The target is a head-tail connector protein from Tissierellales.

Target sequence: MINLQETKEWLRVDYDEDDTQIQLLIDTAETYLRDSIDDFDIKLVNDKFKNKAKLVMLVLVTNWYDNREFTELNVDEKVRYTINSLIQQMKHGYYGDINE

Starting nanobody, numbered sequentially rather than by an antibody scheme: QVQLVESGGGLVQAGGSLRLSCAASGRLSSRAIMGWFRQAPGKERDIVAAIGVGTGTTYYADSVKGRFTISRDNAKNTVYLQMNSLKPEDTAVYYCNARVFAYGGGIEWESWGQGTQVTVSS

Predicted complex (target, then binder):
Amino acid sequence: MINLQETKEWLRVDYDEDDTQIQLLIDTAETYLRDSIDDFDIKLVNDKFKNKAKLVMLVLVTNWYDNREFTELNVDEKVRYTINSLIQQMKHGYYGDINE
Amino acid sequence: QVQLVESGGGLVQAGGSLRLSCAASGRLSSRAIMGWFRQAPGKERDIVAAIGVGTGTTYYADSVKGRFTISRDNAKNTVYLQMNSLKPEDTAVYYCNARVFAYGGGIEWESWGQGTQVTVSS
Repeated sequence: MINLQETKEWLRVDYDEDDTQIQLLIDTAETYLRDSIDDFDIKLVNDKFKNKAKLVMLVLVTNWYDNREFTELNVDEKVRYTINSLIQQMKHGYYGDINE
Repeated sequence: QVQLVESGGGLVQAGGSLRLSCAASGRLSSRAIMGWFRQAPGKERDIVAAIGVGTGTTYYADSVKGRFTISRDNAKNTVYLQMNSLKPEDTAVYYCNARVFAYGGGIEWESWGQGTQVTVSS
């Protein structure tokens, strides 16, 4: 639920040289969520679900972008736990009456 | 470039029923979500119900769960909203919507109907 421009604003990137890489990370974050969460696309009509998905994608992209080199790779366990918690909420939380 | 044509709105007494129709012109991706939103005076446009074109999966907001039913006729490319047990709180302009989400979670394309007024008197 994020586009390149708003993602660059989140990352505080004001140059274009990484646009292709950032877009790849955006696409990867969406695929990760869509594969992890049943009924992802229809849940996006719910604003609470959409806002959580947007936040998770931004955090994932930030983590991957900031840690794209071995010498700069830092794993923040609090960030990892927060992402996992949000994904569990998106999997199991109530976002409206959904019938398959 | 999908165009949406709505029909079925009107005035009804509380406890009554209406059926809204939304015909789509043009090809709909199996990834498309069609649905109904509503906007009461002075309020933001809110989701009411949605259905996945390819999946048939339905979604209902809590305020209409058990009272409204969304369905789709694939052959006619038409979505229906059956509204039963109507309340004055259901009074709003109802908009048909069709959308496909892009890989990044944004909207790849979106189309809105013109809106149809539903008024529920007490």

All structures and binding outcomes described here are predictions from modeled complexes, not measurements.

The first trial takes the starting nanobody as the template, meaning the best design so far, and makes two swaps, Ile33→Leu in CDR1 and Ala50→Trp in CDR2. The pair is strongly disfavored by the calculation. In the template, Ile33 rests against target Asp41 and Ile42, and Ala50 meets the same Ile42, whereas the variant cannot be placed reliably on the target. An indole in place of a methyl group plausibly crowds this helical patch, although the two swaps cannot be judged separately. Neither is kept.

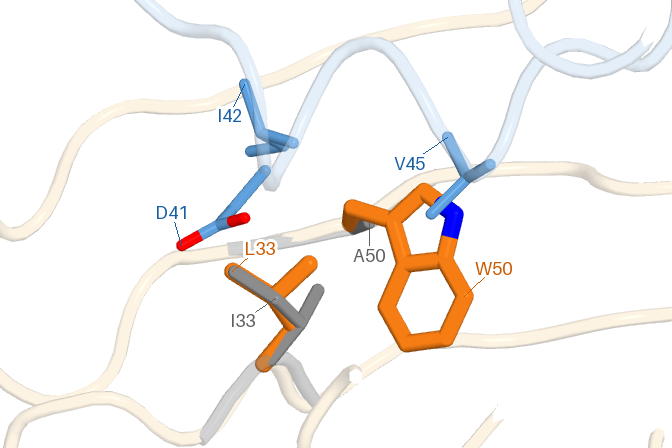
Ile33→Leu and Ala50→Trp laid onto the template's pose near target Asp41, Ile42 and Val45, with old side chains in gray, new ones in orange and target residues in blue. Each close-up shows one of several predicted models, with close polar atoms joined by dashes; the text counts only contacts that most of the models share.

Trial 2 tests Ile51→Phe in CDR2, and computed binding is essentially unchanged. Both isoleucine and phenylalanine only graze target Ile42, so the larger ring apparently finds no additional surface to cover. The template retains Ile51.

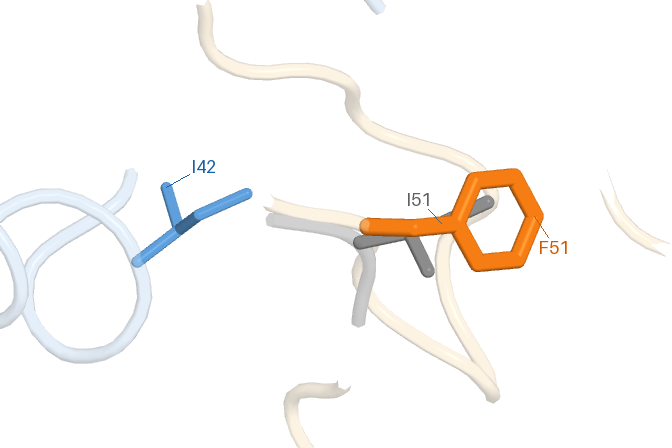
The binder swap Ile51→Phe beside target Ile42.

Trial 3 combines Tyr103→Arg and Gly106→Ser in CDR3. The pair is predicted to be tolerated, without benefit, and is not adopted. Tyr103 only brushes target Arg34, whereas Arg103 lies against target Glu30 and hydrogen-bonds to Thr31 and the backbone of Asp27. Position 106 makes no lasting contact either way. The new bonds may be offset by the arginine's proximity to the positive charge of target Arg34, or by the loss of a hydrogen bond between binder Asp62 and target Tyr94.

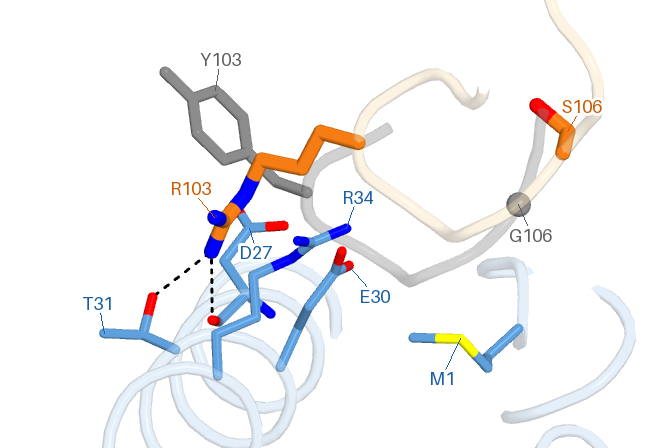
Tyr103→Arg and Gly106→Ser with target Met1, Asp27, Glu30, Thr31 and Arg34.

In trial 4, the CDR2 swap Thr57→Val underperforms in silico and is dropped. Thr57 sits against target Ile42 and Glu100, and the valine variant has no dependable bound structure. Because valine is close to threonine in shape but has a methyl in place of the hydroxyl, the result suggests that polarity matters here, even though Thr57 shows no hydrogen bond to the target.

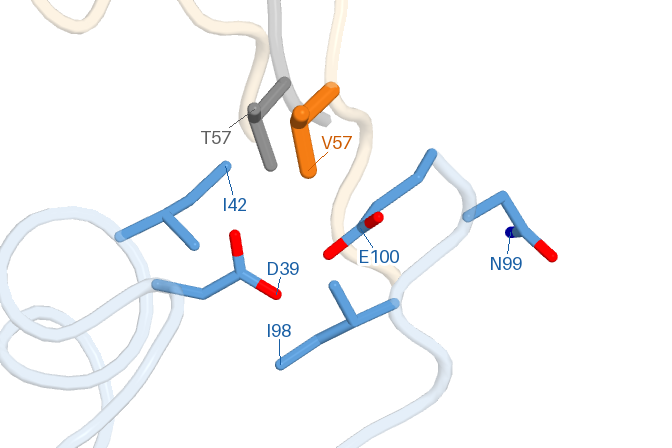
Thr57→Val with target Asp39, Ile42, Ile98, Asn99 and Glu100.

With Thr57→Ile in trial 5, computed binding goes down, and threonine stays. Isoleucine keeps the contact with target Glu100 but not that with Ile42, which binder Ala50 also loses. A new hydrogen bond from binder Thr58 to target Asn99 does not make up the difference. A larger, nonpolar side chain seems to fit less well at this boundary between hydrophobic and acidic residues.

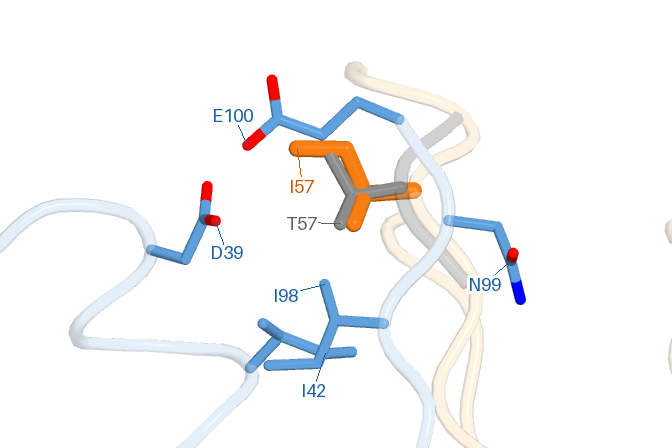
Thr57→Ile among target Asp39, Ile42, Ile98, Asn99 and Glu100.

Trial 6 introduces Tyr59→Ile in CDR2. By the model, this variant is less likely to bind, and the template stands. Tyr59 nestles among target Ile42, Val45, Tyr95, Gly96 and Ile98, while hydrogen-bonding to Asn46 and the backbone of Tyr95. The variant's placement is uncertain, but isoleucine has neither a broad ring nor a hydroxyl, so it probably cannot bridge these segments of the target as tyrosine does.

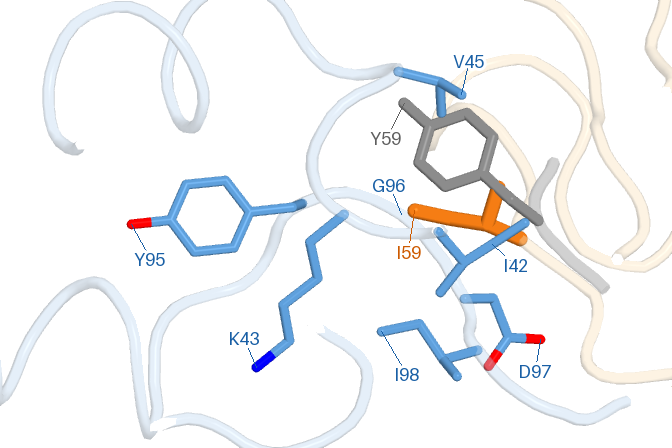
Tyr59→Ile with target Ile42, Lys43, Val45 and the stretch from Tyr95 to Ile98.

Trial 7 pairs Ile51→Val in CDR2 with Gly106→Ala in CDR3. The calculation disfavors the combination, which is discarded. Ile51 is only in glancing contact with target Ile42, Gly106 has no persistent partner, and the variant yields no trustworthy complex, so the contacts do not explain the loss. Looser packing within the nanobody or a less flexible loop could be responsible.

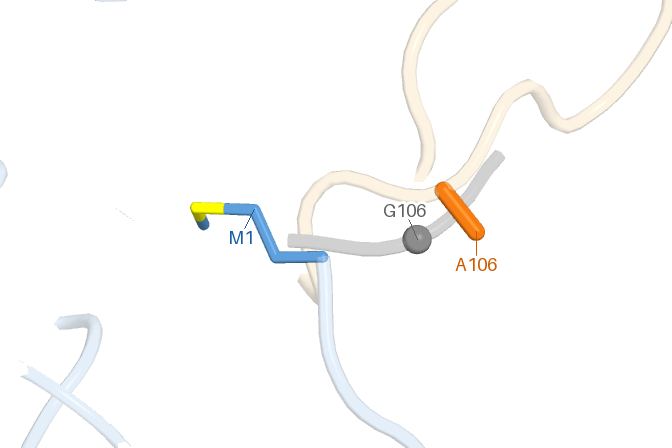
The binder swap Gly106→Ala near target Met1.

Trial 8 makes the swap Thr57→Pro, and computed binding falls, leaving the template as it is. Threonine's contacts with target Ile42 and Glu100 give way to an ill-defined complex. Binder Thr58 and Tyr60 normally pair, backbone to backbone, with Asn99 and Asp97 of a target strand. Proline lacks the hydroxyl and also constrains the main chain, which may disturb that neighboring pairing.

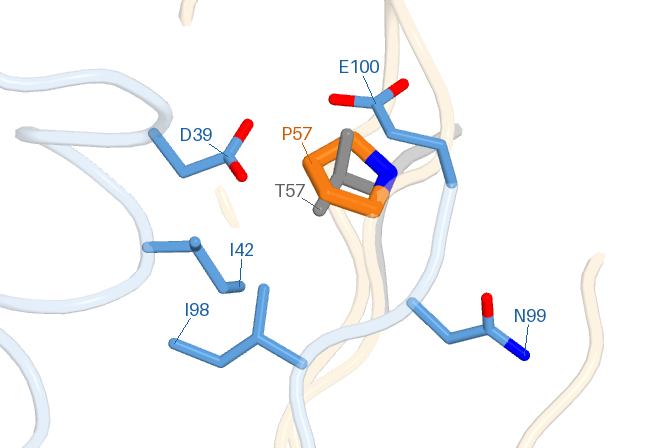
Thr57→Pro near target Asp39, Ile42, Ile98, Asn99 and Glu100.

In trial 9, Ile51→Lys and Gly106→Trp together are predicted to be damaging, and neither is retained. The model again fails to settle on a binding arrangement. Position 51 usually faces into a nanobody's fold, where a charge is costly, and tryptophan could distort a loop built around glycine. Both explanations are conjecture, since the original residues hardly engage the target.

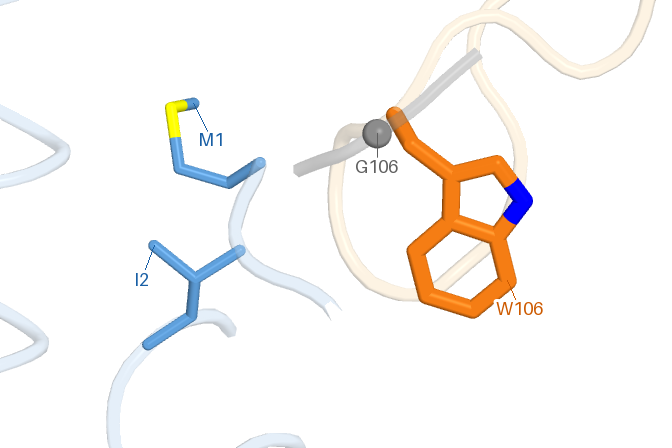
The binder swap Gly106→Trp near target Met1 and Ile2.

Trial 10 joins Ile33→Val in CDR1 with Ala102→Gly in CDR3. The variant outperforms the template in silico, and both swaps are carried forward. Val33 covers target Asp41 and Ile42 as isoleucine does. Ala102 has no regular partner, while Gly102 just reaches target Glu30 and Arg34. These small differences do not clearly account for the gain. Trimming the side chains may let the surfaces fit together more comfortably, but neither swap can be credited alone.

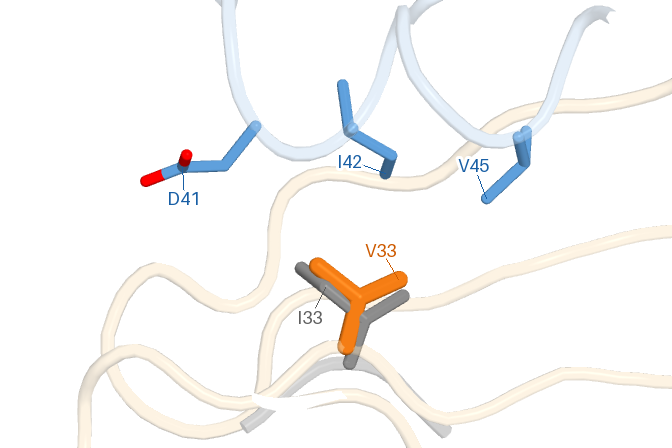
Ile33→Val beside target Asp41, Ile42 and Val45.

Trial 11 applies Phe101→Tyr and Tyr103→Arg in CDR3, a combination that is disfavored by the calculation and set aside. Either ring at position 101 leans on target Asp41 and Leu44. Position 103 exchanges faint contacts with target Thr31 and Arg34 for equally faint ones with Asp27 and Glu30, forming no salt bridge. Binder Glu108 also loses its hydrogen bond to the backbone of target Met1, which may contribute to the decline.

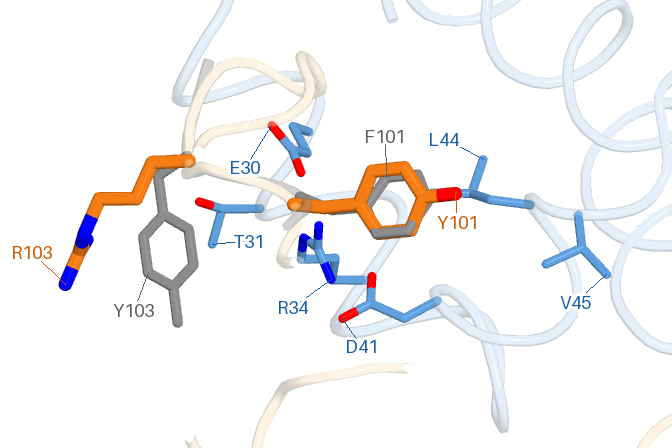
Phe101→Tyr and Tyr103→Arg with target Glu30, Thr31, Arg34, Asp41 and Leu44.

With Ile107→Thr in CDR3, the swap of trial 12, computed binding goes up, and the variant becomes the template. Neither residue engages the target consistently, and contacts elsewhere are actually lost, between binder Ala50 and target Val45 and between binder Phe101 and target Asp41. The interface therefore offers no explanation. A smaller, polar residue may simply suit this part of the loop better.

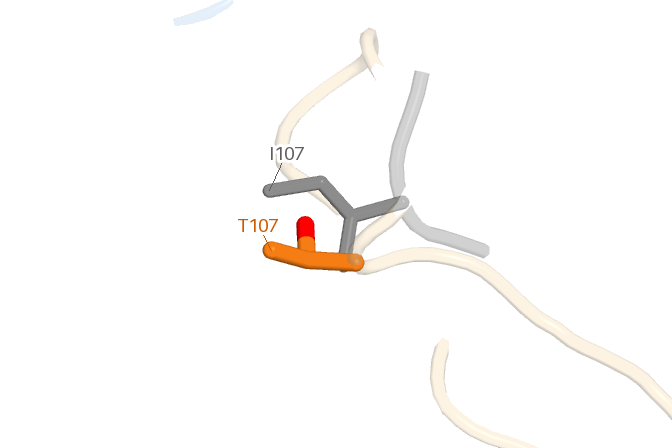
The binder swap Ile107→Thr, with no target residue near enough to show.

Trial 13 combines Tyr103→Arg with its CDR3 neighbor Gly104→Ile. The pair is predicted to be advantageous, and both enter the template. Position 103 keeps a backbone hydrogen bond to target Glu30, and the arginine adds a salt bridge to Asp27 and contact with Gln23. Where glycine only skims target Asp27, Ile104 lies across Asp27 and Glu30 and makes its own backbone hydrogen bond to Glu30. Binder Ala50 regains target Val45, and binder Phe101 meets target Met1. Since Arg103 brings no gain in trials 3 and 11, its value probably depends on its surroundings, with Ile104 perhaps holding the loop against the acidic face of the helix.

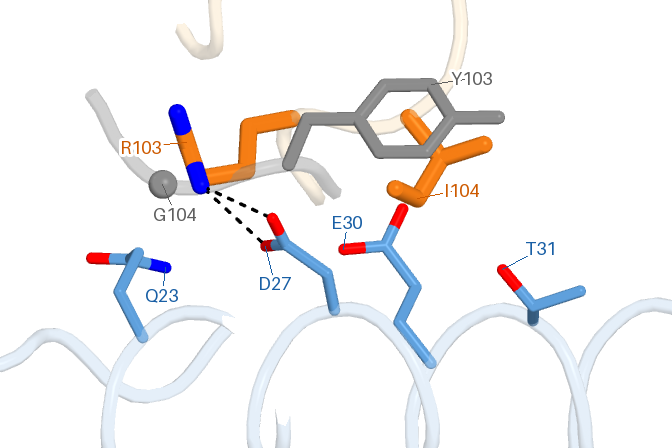
Tyr103→Arg and Gly104→Ile with target Gln23, Asp27, Glu30 and Thr31.

In trial 14, Ile104→Arg makes the nanobody less likely to bind, by the model, so isoleucine remains. Arg104 forms a salt bridge with target Asp35 but gives up the packing against Asp27 and Glu30 and the backbone bond to Glu30. Binder Phe101 parts from target Met1 and Lys50, and binder Arg103 from target Gln23. One extra charge pair appears to be a poor trade for a closely seated loop.

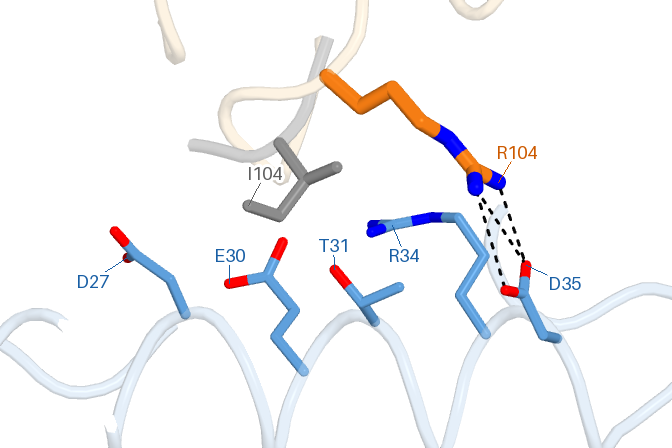
Ile104→Arg with target Asp27, Glu30, Thr31, Arg34 and Asp35.

Trial 15 tests Tyr59→Gln, and computed binding drops sharply. Glutamine still touches target Ile42, Val45, Gly96 and Ile98 and hydrogen-bonds to the backbones of Ile42 and Tyr95, but it lacks tyrosine's bond to Asn46 and its packing against Asn46 and Tyr95. The nanobody shifts on the target, and binder Ile47 and Ala50 both lose target Val45. A flexible polar side chain seemingly cannot fix the orientation as the rigid ring does. Tyr59 is kept.

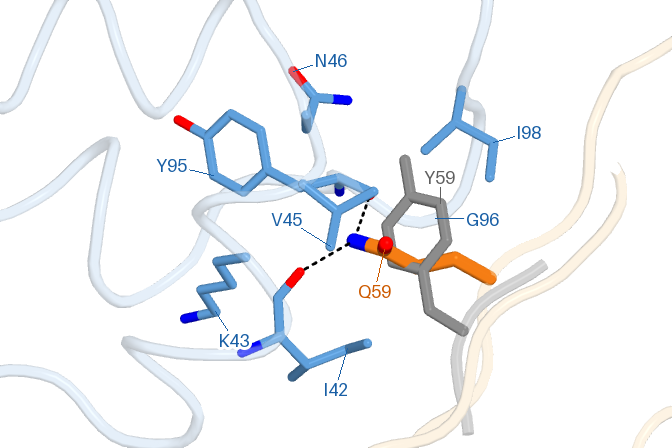
Tyr59→Gln among target Ile42, Val45, Asn46, Tyr95, Gly96 and Ile98.

Trial 16 restores two starting residues through Gly102→Ala and Arg103→Tyr. The variant underperforms in silico and is not adopted. Alanine presses more closely than glycine on target Met1 and Glu30, but tyrosine forfeits the salt bridge to Asp27 and the contact with Gln23, and scarcely reaches Glu30. Also lost are the backbone bond from binder Ile104 to target Glu30 and a salt bridge from binder Arg31 to target Asp41. This fits a useful role for Arg103, although the alanine may share responsibility.

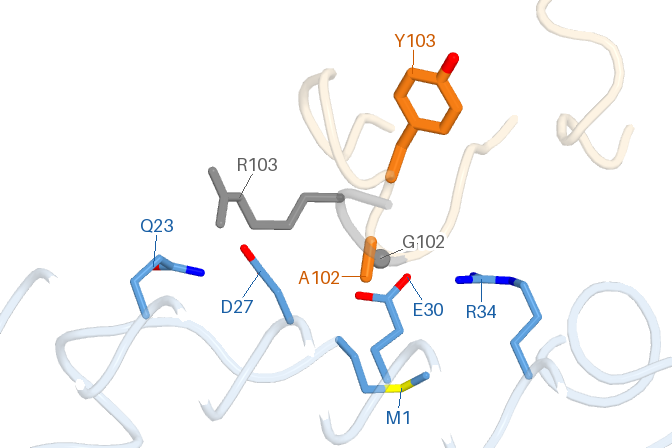
Gly102→Ala and Arg103→Tyr with target Met1, Gln23, Asp27, Glu30 and Arg34.

Thr57→Trp and Thr58→Ala, the CDR2 swaps of trial 17, are predicted to be severely damaging and are discarded. In the template, Thr57 touches target Glu100 and Thr58 pairs with the backbone of target Asn99, whereas no reliable complex emerges for the variant. Alanine could in principle keep a backbone bond, but it favors strands less than threonine, and the bulky tryptophan may obstruct the pairing. The trial does not distinguish these effects.

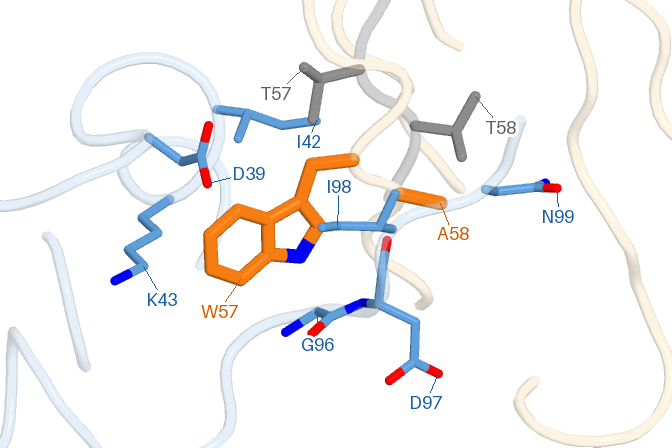
Thr57→Trp and Thr58→Ala with target Asp39, Ile42, Lys43 and the stretch from Gly96 to Asn99.

Trial 18 introduces Tyr59→Pro, which the calculation strongly disfavors, so the template is unchanged. The variant's position on the target is unresolved. Proline cannot supply tyrosine's hydrogen bonds to target Asn46 and Tyr95 or its broad packing surface. Lying between binder Thr58 and Tyr60, it probably also bends the segment that pairs with the target strand.

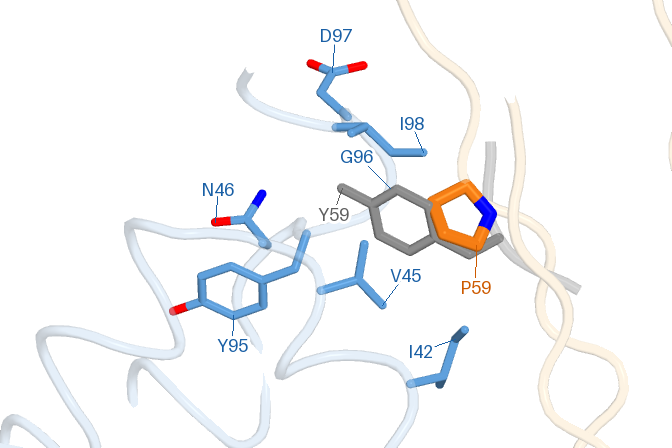
Tyr59→Pro with target Ile42, Val45, Asn46 and the stretch from Tyr95 to Ile98.

Trial 19 makes the swap Phe101→Tyr alone, and computed binding stays about level. Tyrosine preserves the packing against target Met1, Leu44 and Lys50 and the backbone hydrogen bond to Arg34, while adding a hydrogen bond to Lys50. Other contacts are reshuffled, with losses that include the salt bridge from binder Arg31 to target Asp41, so gains and costs may cancel. Phenylalanine is retained.

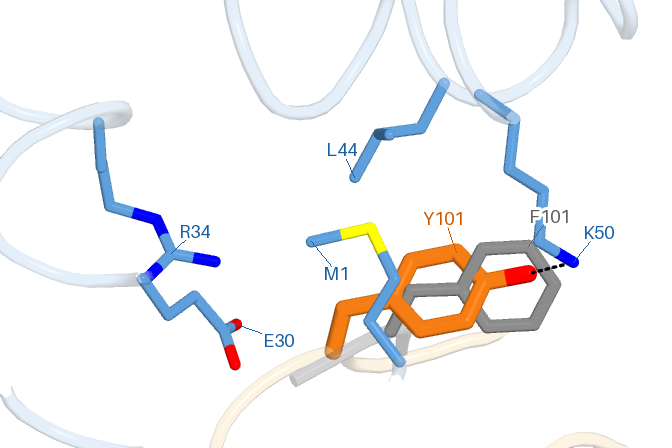
Phe101→Tyr with target Met1, Glu30, Arg34, Leu44 and Lys50.

The best design overall is that of trial 13, carrying Ile33→Val, Ala102→Gly, Tyr103→Arg, Gly104→Ile and Ile107→Thr. It far outperforms the starting nanobody in silico, and its interface is predicted with confidence.

Final sequence: QVQLVESGGGLVQAGGSLRLSCAASGRLSSRAVMGWFRQAPGKERDIVAAIGVGTGTTYYADSVKGRFTISRDNAKNTVYLQMNSLKPEDTAVYYCNARVFGRIGGTEWESWGQGTQVTVSS

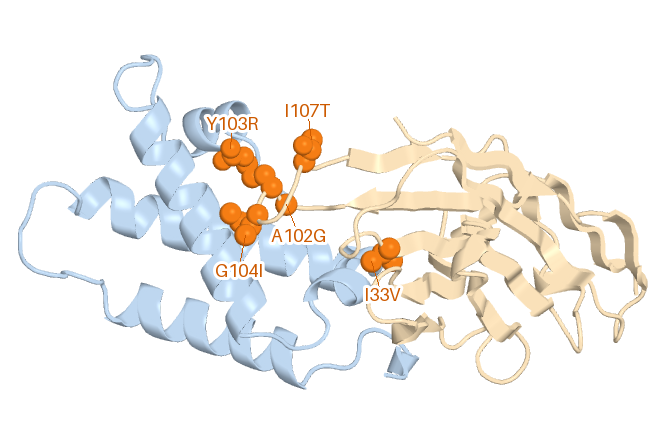
The whole final complex, with the target in pale blue, the binder in pale orange and the side chains that differ from the start as orange spheres.

Against this target, the predictions favor a binder anchored by tyrosine at position 59, with its ring among target Ile42, Val45 and Ile98 and hydrogen bonds to Asn46 and the Tyr95 backbone. On either side, binder Thr58 and Tyr60 pair with the target strand, and position 57 does best with the small, polar threonine. Compact nonpolar side chains, Val33 and Ala50, cover the target helix around Asp41, Ile42 and Val45. In CDR3, the model accepts phenylalanine or tyrosine at 101 against target Met1, Leu44 and Lys50. It prefers Arg103 together with Ile104 on the acidic patch of target Asp27 and Glu30, within a loop that has glycine at 102 and threonine at 107.

The predictions argue against replacing binder Tyr59, placing nonpolar residues or proline at 57, or trading the packing of Ile104 for a salt bridge elsewhere. Bulk at binder position 50 and changes at 51 and 106 call for caution, though the losses there come only from paired swaps. Added polar contacts alone do not ensure better computed binding, and they appear to help most when the surrounding packing is preserved.